# Mutating a nanobody against MtbC1

The target is the methanogenic corrinoid protein MtbC1, or possibly one domain of it: MRKLYEELFSALKEHDKEKAVKLAMNALENRVVDVITLYEELLTPILNSVIEEFQDEDMLIWEEHVRSEIVLCIIENAYLYILKEREQRGVNKEEEVIVLCPKFEDHIIGAKMAADIFTIAGYETIFIGSNTPWNTVIKAIEVKKPKIVCISVTNFYNIVETKNTIENIKKNFNYDIKFILSGYAFRNSDNLYKEIGGDIYIKDLKDIFLLG

The starting binder is a 125-residue nanobody, numbered sequentially like the target: QVQLVESGGGSVQAGGSLRLSCAASGKLSSVYVLGWFRQAPGKEREGVAALGYYSLVTYYADSVKGRFTVSLDNAKNTVYLQMNSLKPEDTALYYCAAALRGELGVLEPEDFDYWGQGTQVTVSA

Modelled complex:
């Protein structure tokens, strides 16, 4: 872990996309890590460390953006390993999950990671994407009729739009929908997710495996 | 705050089979890797097999690959090591271990945070 962490961290600091992707894919291929370990113990902490590296806000912003794009590339290249892990686990939840970020929320990585872990856990997962208005979510629910809607919120300001989304879903549908909330916006409050209409808070990606 | 208890050790003739069990309890939601290690007399503790607690991805030392199988019963929180085609060289004290953060493919004792007491496996020629 420490050696792989340091190598991957160095590649991201140097903006070396090719090296970062190769390191991550080789680690998955050789079973040095599984997907949940890659996401929670490597990618997430390395990406979050950028806050501590830079005092200058403009340095922070562009560095975080470049590293986030490389991390997203790693996540997309992990897709076949995600499917392989789902098959190895052999669990089929026979439930559809929609995963999204609310309107105004552009931070997609946490939601994409959550969608991938839902897939490994055996859910039929639809990742809508970032910046999704509640009207759009309503239409997706009409078609897919999921039992679970997972909303990932990074910026605290987007709690208001998340509440609006949950409220409008509840107005438009009578069947039981479980609202799972995740993301940095909830980190400092034990009850915020409940206050806006959520049923479950996922602090860590591994909590997805414990839902059942 | 994770407790590990091994069982199932014993004596067997070469070519035989044995199944070890490791009952895990405590704060298991913090565990990422479950592993089996062994220590023969006069040798260092060596990794045998590992399993991702959530993914069930498995990794094996070259010396046991194809002969040993690690698995997890989630309902009982019990990890198993099925040992087939046993050889005298497999004689050792076998330990169950848990890592709160760790790599599957490294199998280094220092990466594991919790350990069981060990169970003896003896393979006669």

The target's site combines helical residues, including Glu40, Glu41, Glu85, Gln88, Arg89, Lys206, Asp207, Phe209 and Leu210, with loop residues Met1, Arg31 to Asp34, and Asp204. The nanobody meets it with all three binding loops, CDR1, CDR2 and CDR3.

Nothing here is measured in a lab: every structure and every effect is a computed prediction. Each step mutates the reference, meaning the best design so far, and is compared with it. Mutated residues always belong to the binder.

## Step 1

Problem: How does Val57→His in CDR2 affect the starting design?

Solution: Predicted binding is reduced. Valine rests against the target's Arg31, Asp34 and Glu85. Histidine keeps only Arg31 and adds a hydrogen bond to Gln88. CDR3 also shifts its contacts, gaining a bond to target Thr37 but losing its backbone bond to Arg31. The ring probably fits less well than compact valine, which stays.

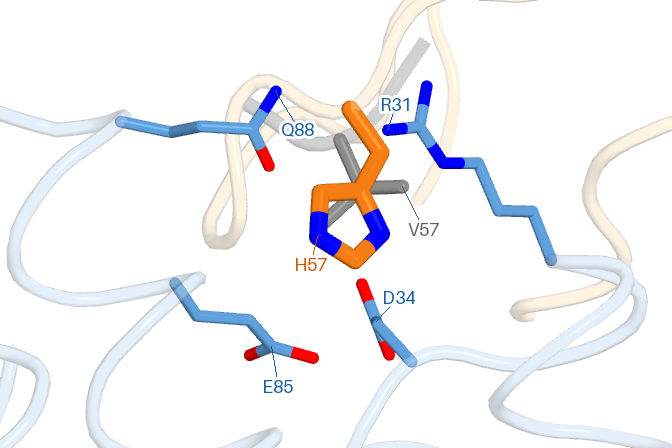
Val57→His beside Arg31, Asp34, Glu85 and Gln88, with the old side chain gray, the new one orange and target residues blue. Each close-up shows one of several predicted models, with close polar atoms joined by dashes; only those that persist from model to model count as bonds in the text.

## Step 2

Problem: What follows from Ser29→Asn in CDR1 together with Gly102→Glu in CDR3?

Solution: The pair is predicted to diminish binding greatly, and no reliable complex emerges. Ser29 only grazes the target's Lys206 and Leu210, as Gly102 does Met1 and Thr37. Glutamate may crowd a space that suits glycine, but the two effects cannot be separated. Neither mutation is kept.

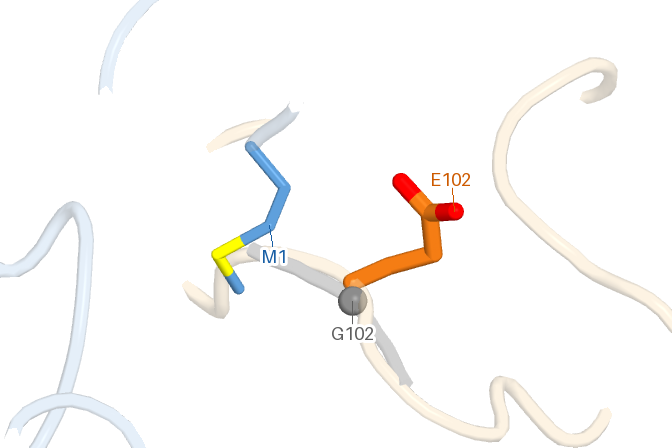
Gly102→Glu near the target's Met1.

## Step 3

Problem: Does Tyr54→Phe, which removes a hydroxyl from CDR2, matter?

Solution: Predicted binding is essentially unchanged. Like tyrosine, phenylalanine lies against the target's Lys206 and Phe209 and bonds to Arg89 through its backbone. It also reaches Leu210. The hydroxyl appears dispensable, but without a gain the reference keeps tyrosine.

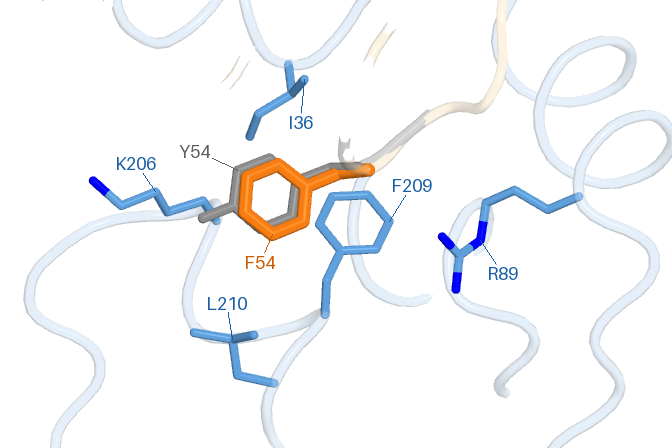
Tyr54→Phe with the target's Arg89, Lys206, Phe209 and Leu210.

## Step 4

Problem: What does Ser29→Ala do on its own?

Solution: It leaves predicted binding about where it is. Both small side chains only skim the target's Lys206 and Leu210, so there seems little to lose or gain. The reference stands.

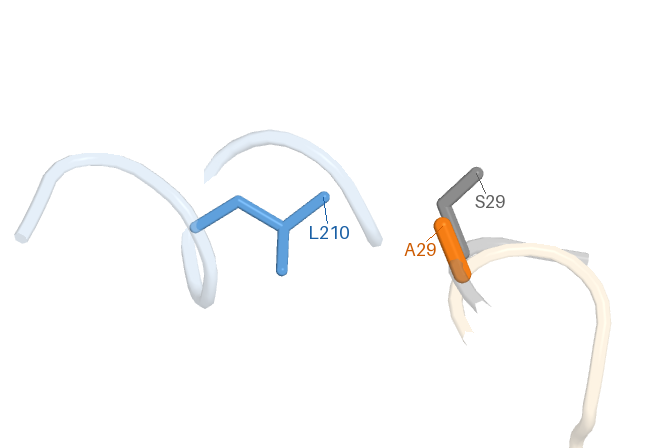
Ser29→Ala near the target's Leu210.

## Step 5

Problem: How does Ser29→Ala fare when combined with Tyr54→Met?

Solution: This variant is a poorer predicted binder and is dropped. Ala29 gains a backbone hydrogen bond to the target's Lys206, while Met54 retains tyrosine's contacts and adds Leu210. Since alanine alone is neutral, methionine is the likelier cause, perhaps because a flexible chain packs less firmly than a flat ring.

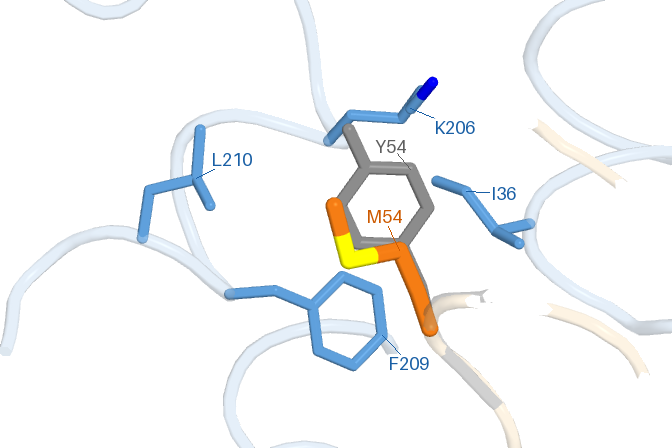
Tyr54→Met with the target's Lys206, Phe209 and Leu210.

## Step 6

Problem: What is the effect of Tyr54→Leu?

Solution: Leucine is predicted to diminish binding, so tyrosine stays. The backbone bond to target Arg89 and the packing against Lys206 and Phe209 all persist, so the contacts alone do not explain the loss. Alongside phenylalanine and methionine, the result suggests that an aromatic shape matters beyond hydrophobicity.

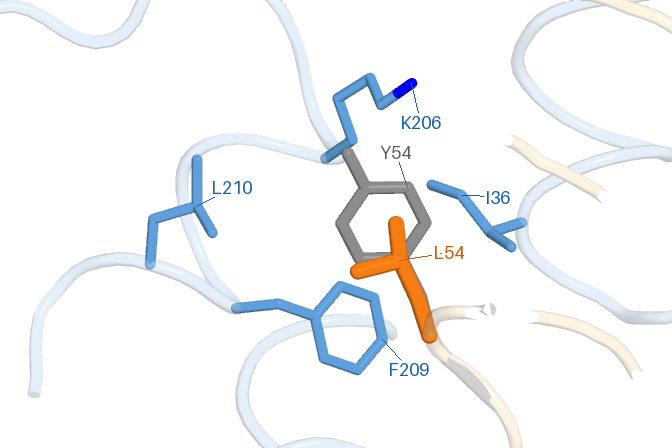
Tyr54→Leu with the target's Lys206, Phe209 and Leu210.

## Step 7

Problem: What happens with Leu104→Asn in CDR3?

Solution: Predicted binding is sharply reduced, with no dependable binding position. Leucine sits against the target's Asp34, and its backbone pairs with that of Val32. Asparagine could make the same backbone bond, so the loss of nonpolar packing is the more plausible cause. Leucine remains.

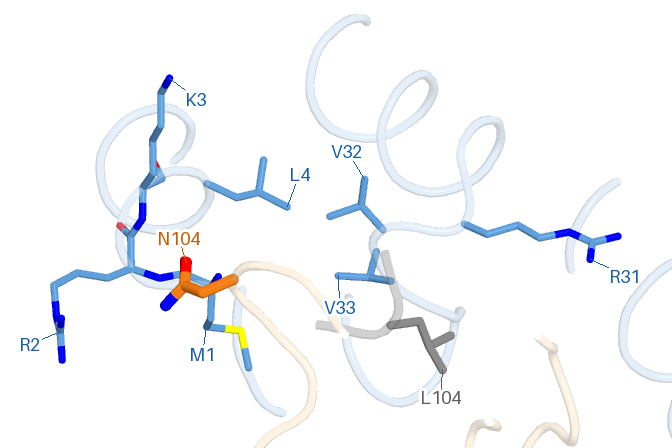
Leu104→Asn, with the variant laid onto the earlier design's pose, near the target's Met1, Arg31, Val32 and Val33.

## Step 8

Problem: How does the binder respond to Gly52→Pro in CDR2?

Solution: It becomes a far poorer predicted binder, and its placement is uncertain. Glycine makes only marginal contact with the target's Asp34. Proline adds bulk and restricts the backbone, which may distort the stretch carrying binder residues 54 to 58. The mutation is discarded.

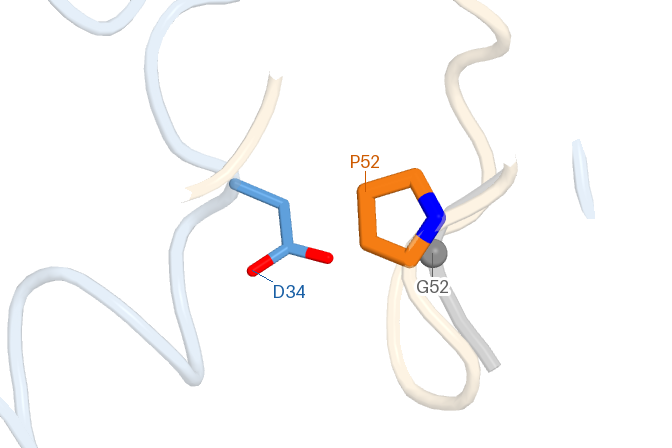
Gly52→Pro, with the variant laid onto the earlier design's pose, near the target's Asp34.

## Step 9

Problem: What do Tyr32→Leu in CDR1 and Ser55→Gly in CDR2 do together?

Solution: Predicted binding is greatly reduced, and no trustworthy arrangement is found. Tyr32 hydrogen-bonds to the target's Glu40 and leans on Lys206, while Ser55 bonds to and rests on Asp34. Each mutation removes a hydroxyl serving an acidic partner, so either or both could be responsible. Neither is kept.

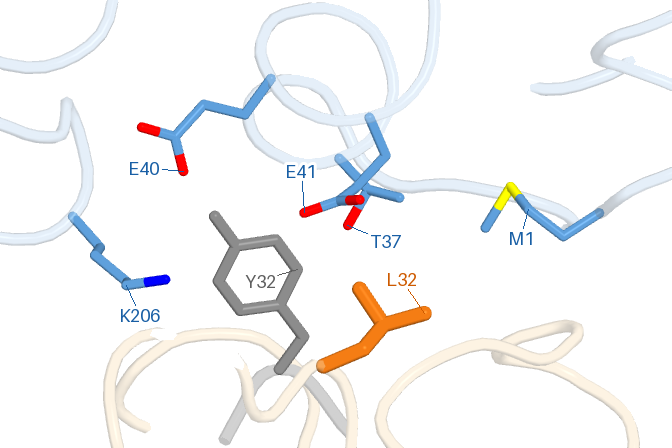
Tyr32→Leu with the target's Glu40, Glu41 and Lys206.

## Step 10

Problem: What comes of pairing Ser29→Tyr with Leu56→Arg in CDR2?

Solution: The pair is predicted to boost binding and becomes the reference. Where serine hardly reaches the target, Tyr29 hydrogen-bonds to Asp204 and Asp207, bonds to Lys206 through its backbone, and lies against Lys206, Asp207 and Leu210. Arg56 trades leucine's packing on target Arg89 for a nearby like charge, normally unfavorable. The contacts point toward tyrosine, but neither mutation is tested alone.

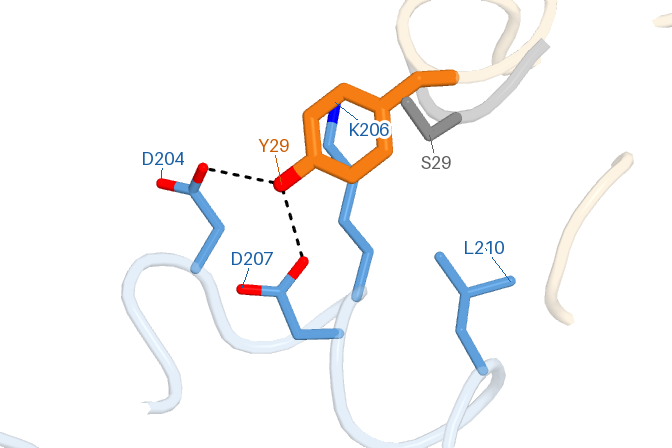
Ser29→Tyr with the target's Asp204, Lys206, Asp207 and Leu210.

## Step 11

Problem: How does Glu103→Tyr in CDR3 compare with this reference?

Solution: Predicted binding is improved, and the mutation carries forward. Both residues touch the target's Met1 and hydrogen-bond to its backbone, but tyrosine packs against Val33 in place of Val32. Binder Tyr54 also gains contact with Leu210. An uncharged ring plausibly suits these nonpolar neighbors better than a carboxylate.

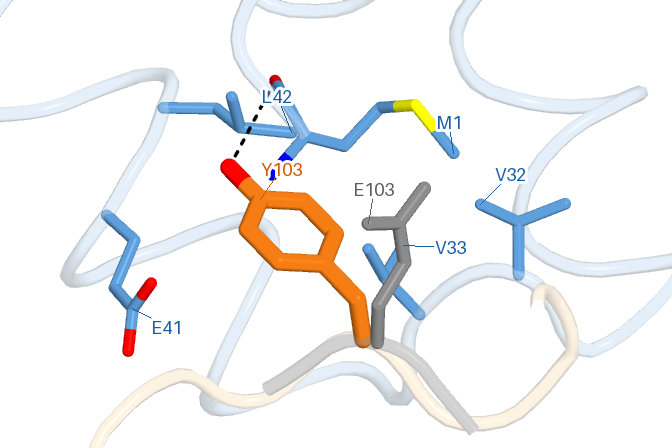
Glu103→Tyr with the target's Met1, Val32 and Val33.

## Step 12

Problem: What does removing a hydroxyl through Tyr32→Phe do?

Solution: The result is a poorer predicted binder. In this reference, Tyr32 hydrogen-bonds to the target's Glu40 and Lys206. Phenylalanine still packs against Lys206 and adds Ile36, but makes neither bond. Unlike position 54, this one seems to need a polar tip, and the mutation is dropped.

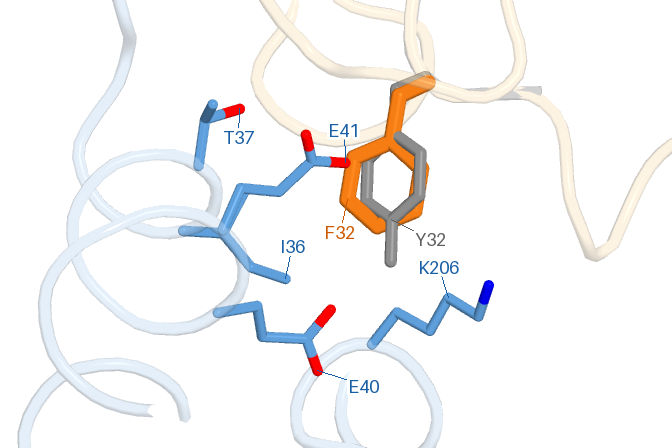
Tyr32→Phe with the target's Ile36, Glu40 and Lys206.

## Step 13

Problem: What is the outcome of Val57→Tyr?

Solution: It is predicted to diminish binding severely. Like histidine, tyrosine keeps the target's Arg31 and reaches Gln88 while giving up Asp34 and Glu85. Farther away, binder Tyr29 loses its bond to Asp207, Tyr32 its bond to Lys206, and Tyr54 its contact with Leu210. The larger ring may nudge the whole binder out of place. Valine stays.

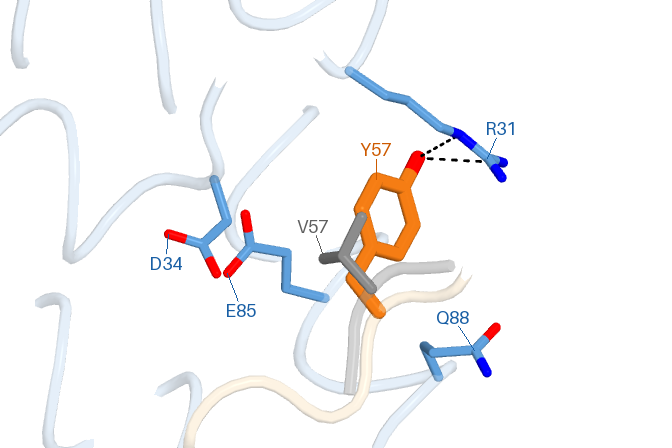
Val57→Tyr with the target's Arg31, Asp34, Glu85 and Gln88.

## Step 14

Problem: What does Ser30→Asp in CDR1 do?

Solution: This makes a better predicted binder, which becomes the reference. Serine only brushes the target's Lys206, whereas aspartate forms a salt bridge with it. The gain probably comes from placing a negative charge within reach of the lysine.

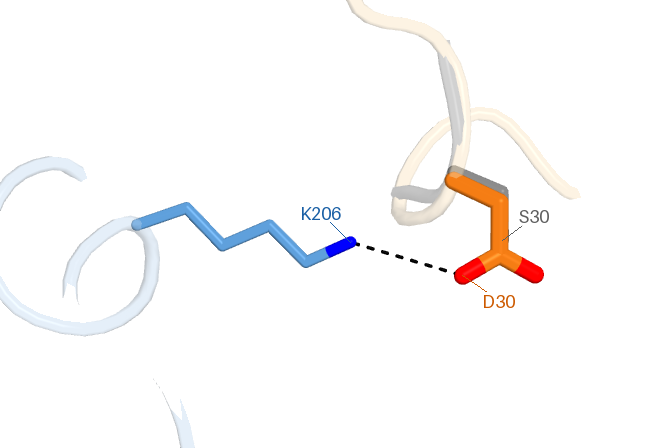
Ser30→Asp beside the target's Lys206.

## Step 15

Problem: How does the design fare with Tyr54→Asn?

Solution: Predicted binding is much reduced, and the mutation is rejected. Asparagine keeps the backbone bond to target Arg89 and contact with Phe209, but loses Lys206 and Leu210. The salt bridge from binder Asp30 to Lys206 also disappears, suggesting that the ring helps hold the lysine in position.

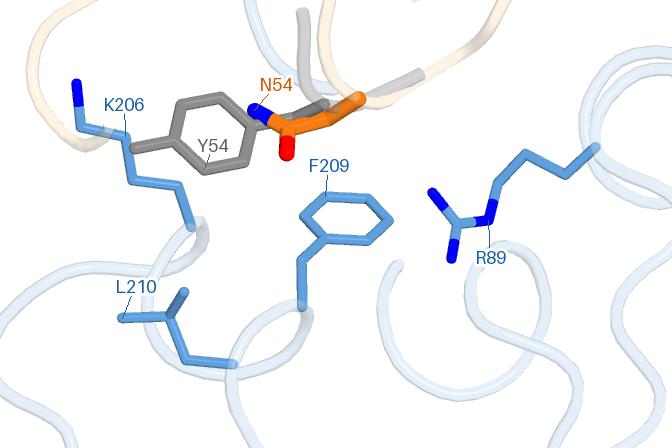
Tyr54→Asn with the target's Arg89, Lys206, Phe209 and Leu210.

## Step 16

Problem: What is the effect of Tyr32→Arg?

Solution: Arginine is predicted to boost binding and joins the reference. Tyrosine's hydrogen bond to target Glu40 gives way to salt bridges with Glu40 and Glu41. These apparently outweigh the lost packing on Lys206 and the repulsion from its charge, which binder Asp30 may soften. Binder Arg56, through its backbone, and Thr58 also gain hydrogen bonds to target Gln88.

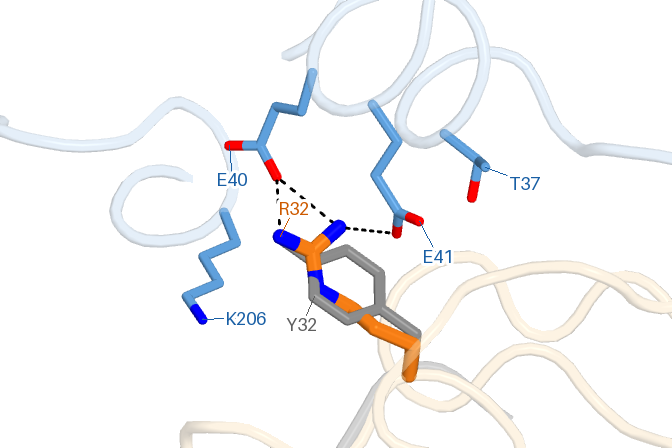
Tyr32→Arg with the target's Glu40, Glu41 and Lys206.

## Step 17

Problem: What follows from Tyr54→Ser?

Solution: The variant is a far poorer predicted binder, so the reference stands. Like asparagine, serine retains the target's Arg89 and Phe209 but loses Lys206 and Leu210. Binder Thr58 loses its bond to Gln88, although Arg101 gains a salt bridge to Glu41. A small polar side chain probably leaves too much of this patch uncovered.

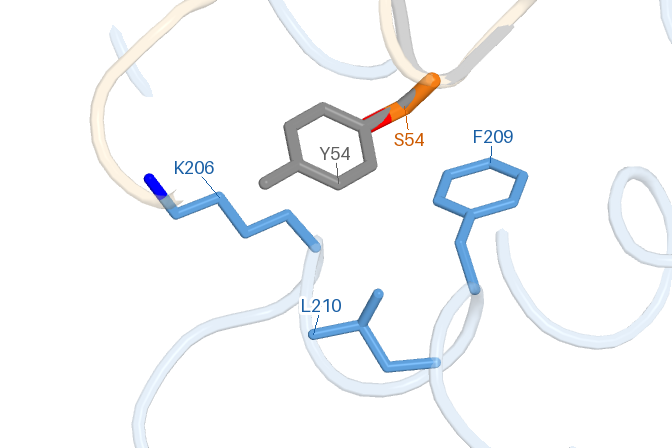
Tyr54→Ser with the target's Lys206, Phe209 and Leu210.

## The final design

The best design comes from step 16 and carries Ser29→Tyr, Ser30→Asp, Tyr32→Arg, Leu56→Arg and Glu103→Tyr. It is a far better predicted binder than the start, with a confidently modelled interface.

Its sequence is: QVQLVESGGGSVQAGGSLRLSCAASGKLYDVRVLGWFRQAPGKEREGVAALGYYSRVTYYADSVKGRFTVSLDNAKNTVYLQMNSLKPEDTALYYCAAALRGYLGVLEPEDFDYWGQGTQVTVSA

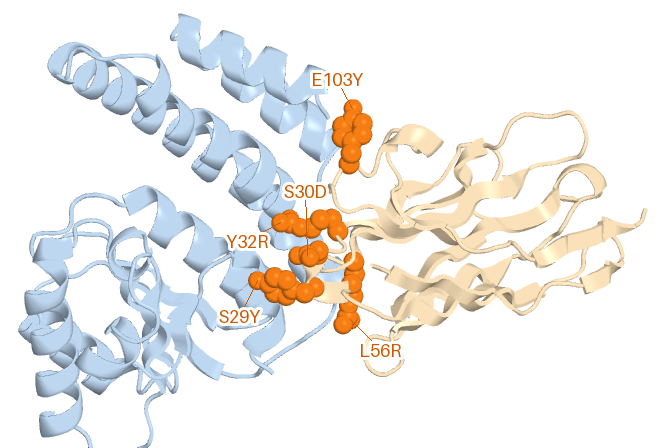
The whole final complex, with the target pale blue, the binder pale orange and side chains that differ from the start as orange spheres.

## What this target wants

In CDR1, the predictions favor complementary charges: an acid at binder position 30 for the target's Lys206, and arginine at 32 for Glu40 and Glu41. Tyrosine at 29 reaches target Asp204, Asp207 and Leu210, though its benefit is seen only together with Arg56.

In CDR2, they favor an aromatic ring at 54 against the target's Lys206, Phe209 and Leu210, and compact valine at 57. Binder Ser55 and Thr58 supply hydrogen bonds to target Asp34, Arg31 and Gln88.

In CDR3, they favor tyrosine at 103 against the target's Met1 and leucine at 104, whose backbone joins that of Gly105 in pairing with target Arg31 and Val32.

The predictions disfavor rings at binder position 57, proline at 52, asparagine at 104, a purely nonpolar side chain at 32, and nonaromatic residues at 54, especially small polar ones. Changes to Ser55 and Gly102 call for caution, since each is tried only in a pair that sharply reduces predicted binding.